Binder design against an Hpt domain-containing protein

The binder covers a helical surface of an Hpt domain-containing protein from Sinirhodobacter populi, where leucine, valine and phenylalanine side chains lie among acidic and small polar residues.

Target sequence: MLIDWKMVEDLHADIGTADFAEVVMLFLSEVEDVLNPITPGPLSSEELHFLKGSALNLGFVGLAGLCRDADAPDARMRRAMLQDTFVQSRNEFLARVGHYLRAVPAGEPVRSGTPPGFHLP

Starting minibinder, 91 residues: SLRASIRALLRKHGHYSRMLLVMLKEMARQAARAEAAGDRAEYDEVLSRVRKLFRPHFEDGDEFERFIAELLEVVAAQAEYILAHGDPPND

The two are predicted to dock like this:
């Protein structure tokens, strides 16, 4: 099980739709930054702790479970497992909650150079 | 402001992130409004949610309880502000 939807729905109810959309956007961006740095190295204990706590807040229970796994084979394999699980979890999550996010810009900023007829992500 | 107080609290305990600021500020506002209104049931429910969402970010239970105690001071100050001046706009 990658996503605990009761936890997701509880968070949404607790903070409301606008703040939920902002929290999702921040979570997806911040996890992406930790998992896909320009120069990857071993994940620090601080980074794993952040990933675990944030994943549990968003119901990403599969990702949170991997953050607890002390038996990961090596640093490269641990990052790859986390990356793969994050992508699968994000895809499942957005397939269900994407409609809550349509009134709020996507988690990626849009800059000068946006094609004509398309303003925001 | 409430936002600044919550940011400072999160930084003091080494758990500042923009995500956590957004979540905690809103729940603190809800708790402060409930306290100002004398709505004990809503106040307790909001704090139960805060504990649930923030417990995973703390390894040490004693530090977690200190964090909660300090948050309640922020909430109480905000509730007194609401009683004196009305509910301020979201900052």
């Amino acid at each position: 099980m990658l996503i605990d939807w009761k936890m997701v729905e509880d968070l949404h109810a607790d903070i409301g739709t606008a703040d939920f959309a902002e929290v999702v956007m921040l979570f997806l961006s911040e996890v992406e930054d930790v998992l896909n740095p320009i120069t990857p190295g071993p994940l620090s204990s601080e980074e794993l702790h952040f990933l675990k706590g944030s994943a549990l807040n968003l119901g990403f229970v599969g990702l949170a479970g991997l953050c607890r796994d002390a038996d990961a084979p090596d640093a490269r394999m641990r990052r790859a497992m986390l990356q793969d699980t994050f992508v699968q979890s994000r895809n499942e999550f957005l397939a269900r909650v994407g409609h809550y996010l349509r009134a709020v810009p996507a988690g990626e900023p849009v800059r000068s150079g946006t094609p004509p007829g398309f303003h925001l992500p | 402001s409430l936002r600044a107080s919550i940011r400072a609290l999160l930084r003091k305990h080494g758990h500042y992130s923009r995500m956590l600021l957004v979540m905690l500020k809103e729940m603190a506002r809800q708790a402060a409004r409930a306290e100002a209104a004398g709505d004990r049931a809503e106040y307790d429910e909001v704090l139960s949610r805060v504990r649930k969402l923030f417990r995973p970010h703390f390894e040490d239970g004693d530090e977690f309880e200190r964090f909660i105690a300090e948050l309640l001071e922020v909430v109480a100050a905000q509730a007194e502000y609401i009683l004196a001046h009305g509910d301020p706009p979201n900052d």

All structures and outcomes here come from computed predictions, and none is measured. Each candidate is made from the baseline, the best design so far, and its changes carry forward only if it improves on that baseline.

1. Does changing binder serine 17 to phenylalanine outperform the baseline? Prediction: No, it underperforms by a wide margin. Ser17 sits in a loop, just grazing target Glu30 and Phe50. With Phe17 the binder cannot be placed reliably, so crowding by the ring is only a possible explanation.

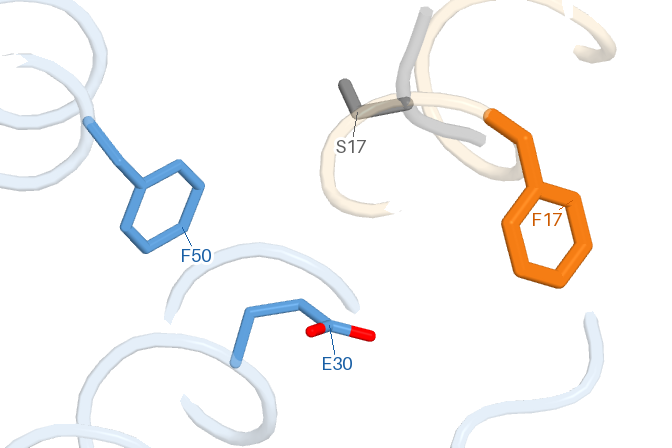
Serine 17 (old side chain, gray) to phenylalanine (new, orange), with target Glu30 and Phe50 (blue). Dashes in these pictures mark polar contacts in a single prediction; the description keeps to bonds found in a majority of the models.

2. After changing methionine 19 to alanine and histidine 57 to leucine, how well does the binder bind? Prediction: Probably far less well. In helix 2, Met19 reaches target Val23, Phe27, Ser54 and Asn57, whereas alanine meets only Leu26. In helix 3, Leu57 still rests against target Gly53 but lacks histidine's hydrogen bonds to the Gly53 backbone and Asn57. This candidate alone cannot separate the changes.

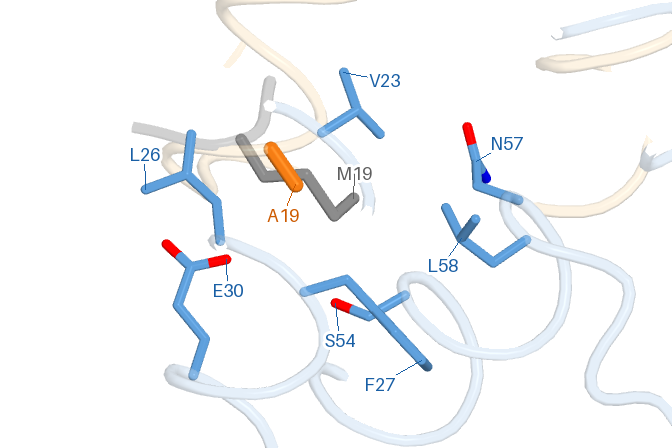
Methionine 19 to alanine, with target Val23, Leu26, Phe27, Ser54 and Asn57.

3. With proline 56 changed to asparagine, would the binder hold the target more firmly? Prediction: No, about as firmly. Either side chain on helix 3 lies against target Leu56. Elsewhere, binder Ser17 settles against target Phe50, while binder Arg49 loses its salt bridge to target Asp14.

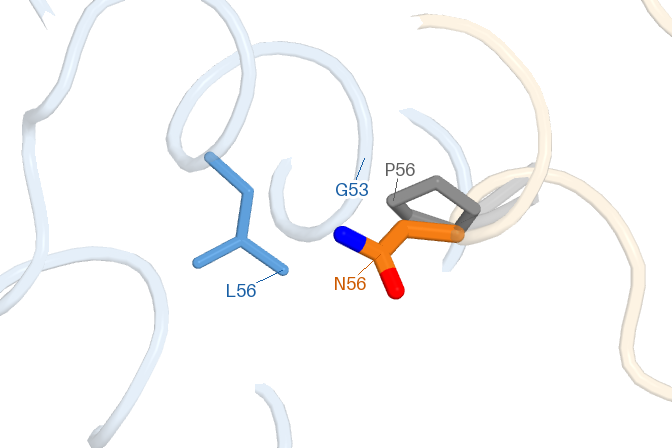
Proline 56 to asparagine, with target Gly53 and Leu56.

4. Does changing binder methionine 19 to valine leave binding increased, decreased or unchanged? Prediction: Greatly decreased. Valine touches target Leu26 and Phe27 but misses Val23, Ser54 and Asn57, and the whole binder shifts. Its branching close to the backbone may fit this helical site poorly.

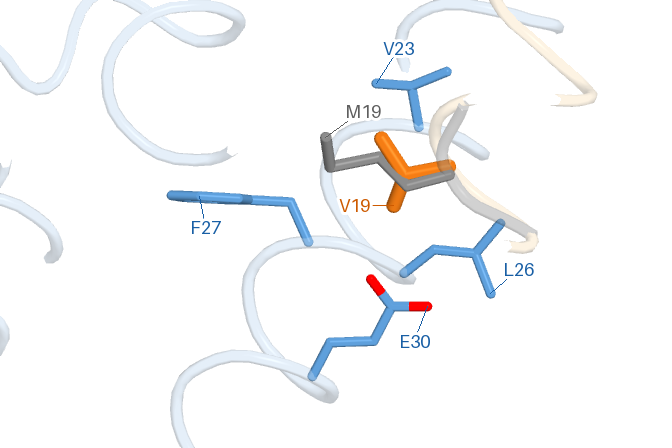
Methionine 19 to valine, with the old binder overlaid on the new pose beside target Val23, Leu26 and Phe27.

5. Does changing binder histidine 57 to serine beat the baseline? Prediction: No, it falls far short. Serine makes no lasting contact, giving up target Gly53 and Asn57, and the backbone hydrogen bond between binder Leu53 and target Asn57 also goes. Serine is probably too short to span the gap.

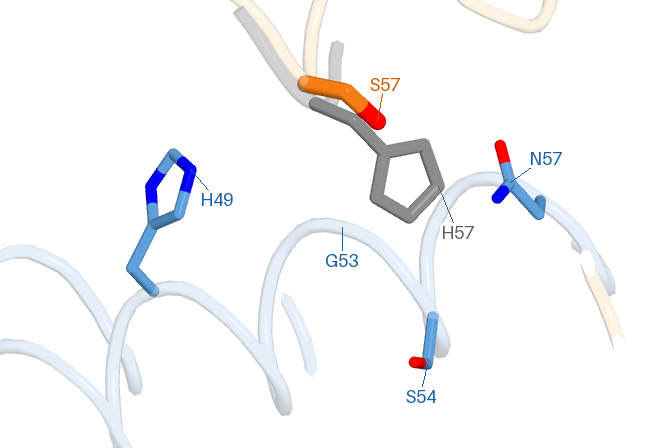
Histidine 57 to serine, with target His49, Gly53, Ser54 and Asn57.

6. After changing serine 17 to asparagine, how well does the binder bind? Prediction: Probably about as well as before. Asn17 only brushes target Phe50, much as serine does. The salt bridge from binder Lys52 to target Asp10 and the hydrogen bond from binder His57 to target Gly53 disappear, suggesting that neither is essential.

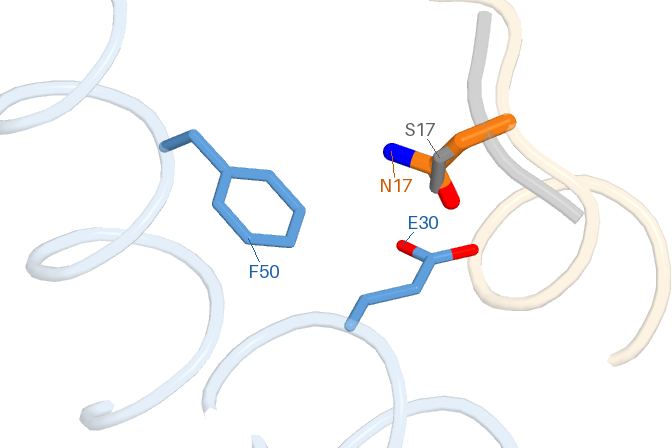
Serine 17 to asparagine, with target Glu30 and Phe50.

7. Would changing lysine 52 to valine and histidine 57 to glutamine give the binder a firmer hold? Prediction: No, a weaker one. Val52, in helix 3, cannot form lysine's salt bridge with target Asp10. Glutamine keeps a hydrogen bond to target Asn57 but loses touch with Gly53. It may partly stand in for histidine, though either change could cause the decline.

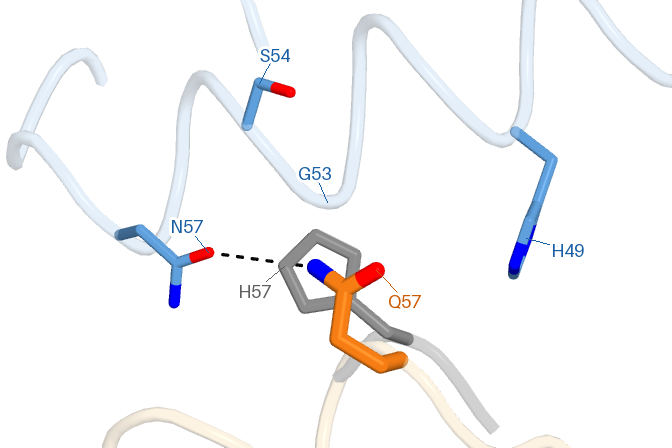
Histidine 57 to glutamine, with target His49, Gly53, Ser54 and Asn57.

8. Is binding increased, decreased or unchanged on changing binder methionine 23 to tryptophan? Prediction: Sharply decreased. Met23, in helix 2, fits against target Val23 and Asn57, while tryptophan meets Leu11 instead. The rigid, bulky ring probably cannot occupy the space that flexible methionine fills.

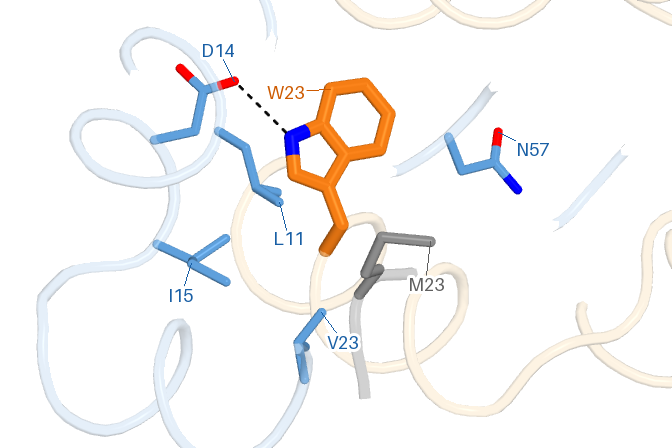
Methionine 23 to tryptophan, with target Leu11, Val23 and Asn57.

9. Does changing binder methionine 19 to alanine, on its own, outperform the baseline? Prediction: Yes, and it becomes the new baseline. Ala19 touches target Leu26 and Phe27, giving up Val23, Ser54 and Asn57. Binder Leu20 and Met23 now reach target Phe27, perhaps using the vacated room. Candidate 2 differs from this design only by Leu57, so its decline traces to replacing the histidine.

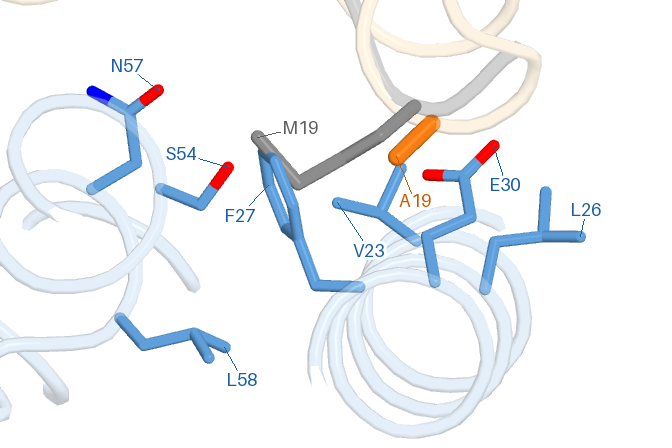
Methionine 19 to alanine, with target Val23, Leu26, Phe27, Ser54 and Asn57.

10. After changing leucine 20 to valine, how well does the binder bind? Prediction: Probably much less well. Leu20, in helix 2, leans on target Phe27, but the shorter valine merely skims Asn57. Binder Met23 also leaves target Phe27, so the loss plausibly reflects poorer cover of that nonpolar ring.

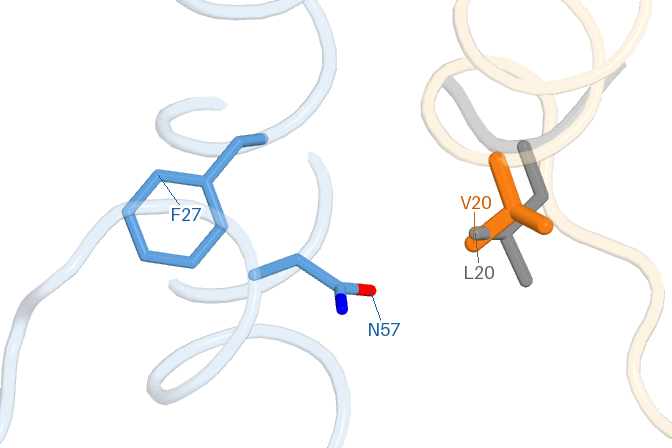
Leucine 20 to valine, with target Phe27 and Asn57.

11. With arginine 49 changed to methionine, would the binder hold on more firmly? Prediction: No, far less firmly. From helix 3, Arg49 forms a salt bridge with target Asp14 and a hydrogen bond to its backbone. Methionine touches target Asp10 and Asp14 but supplies neither bond. Binder Lys52 also loses its bridge to target Asp14, probably leaving that charge poorly compensated.

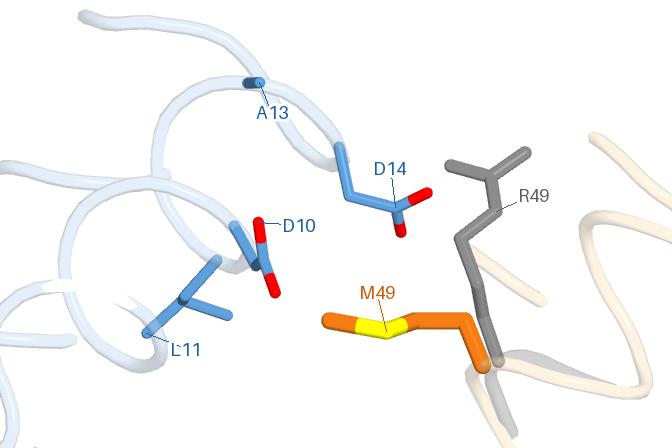
Arginine 49 to methionine, with target Asp10, Leu11 and Asp14.

12. Does changing binder alanine 19 to glutamine leave binding increased, decreased or unchanged? Prediction: Greatly decreased. Glutamine keeps contact with target Leu26 and Phe27 and adds hydrogen bonds to Glu30 and Ser54. However, binder Leu20 leaves target Phe27, binder Ser17 leaves target Phe50, and binder Arg18 loses its backbone bond to target Glu30. The new bonds apparently do not repay this disruption.

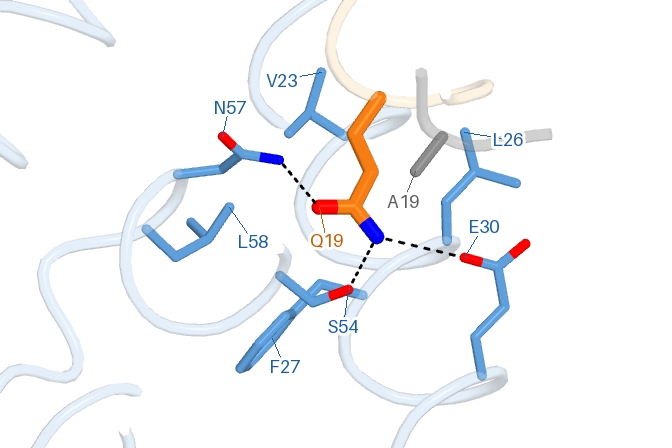
Alanine 19 to glutamine, with target Leu26, Phe27, Glu30 and Ser54.

13. Does changing binder glutamate 59 to arginine and leucine 72 to glutamine beat the baseline? Prediction: Yes, and both changes carry forward. Loop residue Arg59 keeps glutamate's contact with target His49 and adds hydrogen bonds to the side chain and backbone of target Ser45. Binder position 72, in helix 4, has no lasting target contact either way. Arginine is the likelier contributor, but it is not tested alone.

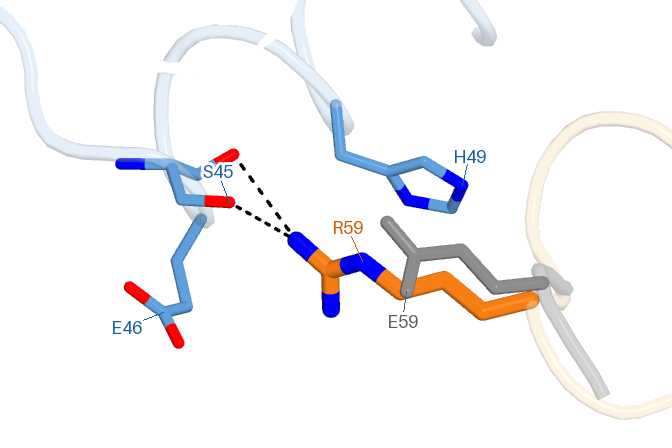
Glutamate 59 to arginine, with target Ser45, Glu46 and His49.

14. After changing alanine 19 back to methionine, how well does the binder bind? Prediction: Probably better than before, making this the baseline. Met19 trades target Leu26 for Val23 and Ser54, keeping Phe27 and a backbone hydrogen bond to Glu30. Binder Leu20 and Met23 withdraw from target Phe27, and Met23 regains target Asn57. The preference in candidate 9 thus reverses with Arg59 and Gln72 in the binder; the contacts do not explain why.

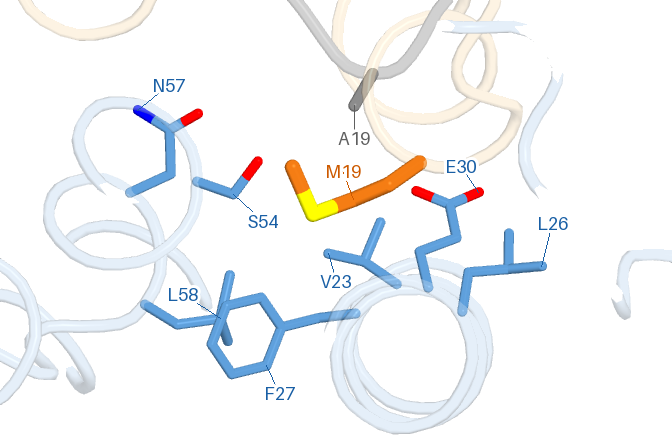
Alanine 19 to methionine, with target Val23, Leu26, Phe27, Glu30 and Ser54.

15. Would changing glutamate 26 to tyrosine give the binder a firmer hold? Prediction: No, a much weaker one. Glu26, in helix 2, lies against target Ile15 and the like-charged Asp19. Tyrosine removes that repulsion and meets target Asp14 and Ile15. Yet binder Met27 loses target Ile15, and binder Ser17 and Met19 lose their hydrogen bonds to target Glu30, suggesting that the ring unsettles the helix's fit.

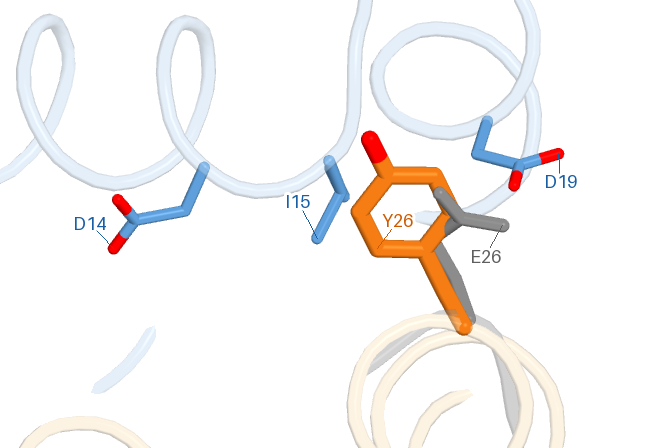
Glutamate 26 to tyrosine, with target Asp14, Ile15 and Asp19.

16. Is binding increased, decreased or unchanged on changing binder tyrosine 16 to isoleucine and leucine 53 to phenylalanine? Prediction: Essentially unchanged. Loop position 16 makes no persistent target contact in either form. In helix 3, Phe53 keeps leucine's contacts with target Leu11 and Asn57 and adds Asp14, while binder Met27 loses target Ile15. The changes may each be neutral or may offset one another.

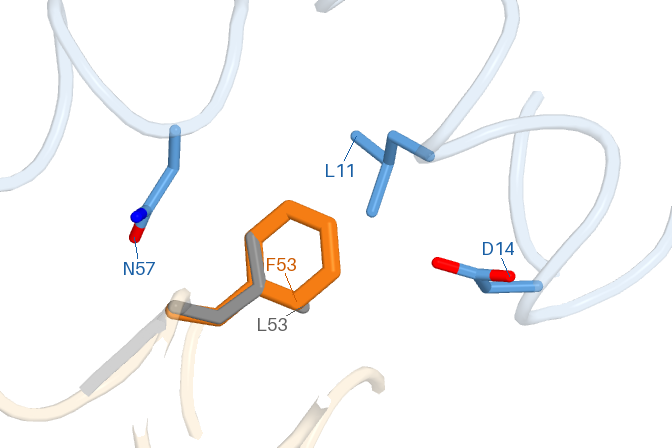
Leucine 53 to phenylalanine, with target Leu11, Asp14 and Asn57.

17. With arginine 59 changed to tyrosine, would the binder hold on more firmly? Prediction: No, about as firmly. Tyrosine loses the hydrogen bond to the side chain of target Ser45 but still bonds to its backbone and rests against target His49. Positive charge therefore seems unnecessary here.

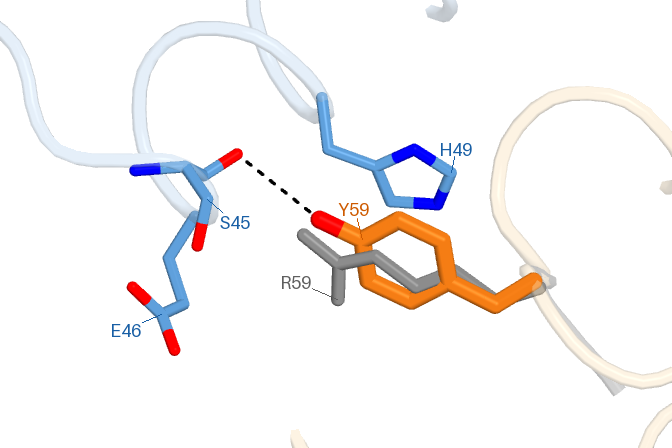
Arginine 59 to tyrosine, with target Ser45, Glu46 and His49.

The best design overall is candidate 14, predicted to bind far better than the start. With Met19 restored, its net changes are glutamate 59 to arginine and leucine 72 to glutamine.

Final sequence: SLRASIRALLRKHGHYSRMLLVMLKEMARQAARAEAAGDRAEYDEVLSRVRKLFRPHFRDGDEFERFIAELQEVVAAQAEYILAHGDPPND

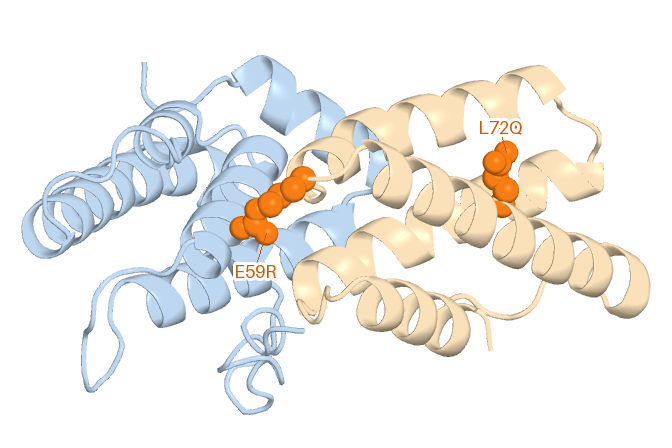
The final complex, with the target pale blue, the binder pale orange and the side chains that differ from the start as orange spheres.

Against this target, the predictions favor well-fitted nonpolar side chains over its Val23 and Phe27, supplied by binder Met19, Leu20 and Met23. Alanine can also serve at 19, depending on the rest of the sequence. Around that patch they favor polar partners: binder His57 for target Gly53 and Asn57, and binder Arg49 for target Asp14. At binder position 59, arginine and tyrosine, both tested alongside Gln72, have the length to donate a hydrogen bond to target Ser45.

On the binder, the predictions argue against bulky rings at 17, 23 and 26, valine at 19 or 20, glutamine at 19, methionine at 49, and leucine or serine at 57. Asparagine is tolerated at 17 or 56. Adding a hydrogen bond or removing a charge clash can still lower predicted binding when neighboring contacts are lost along the way.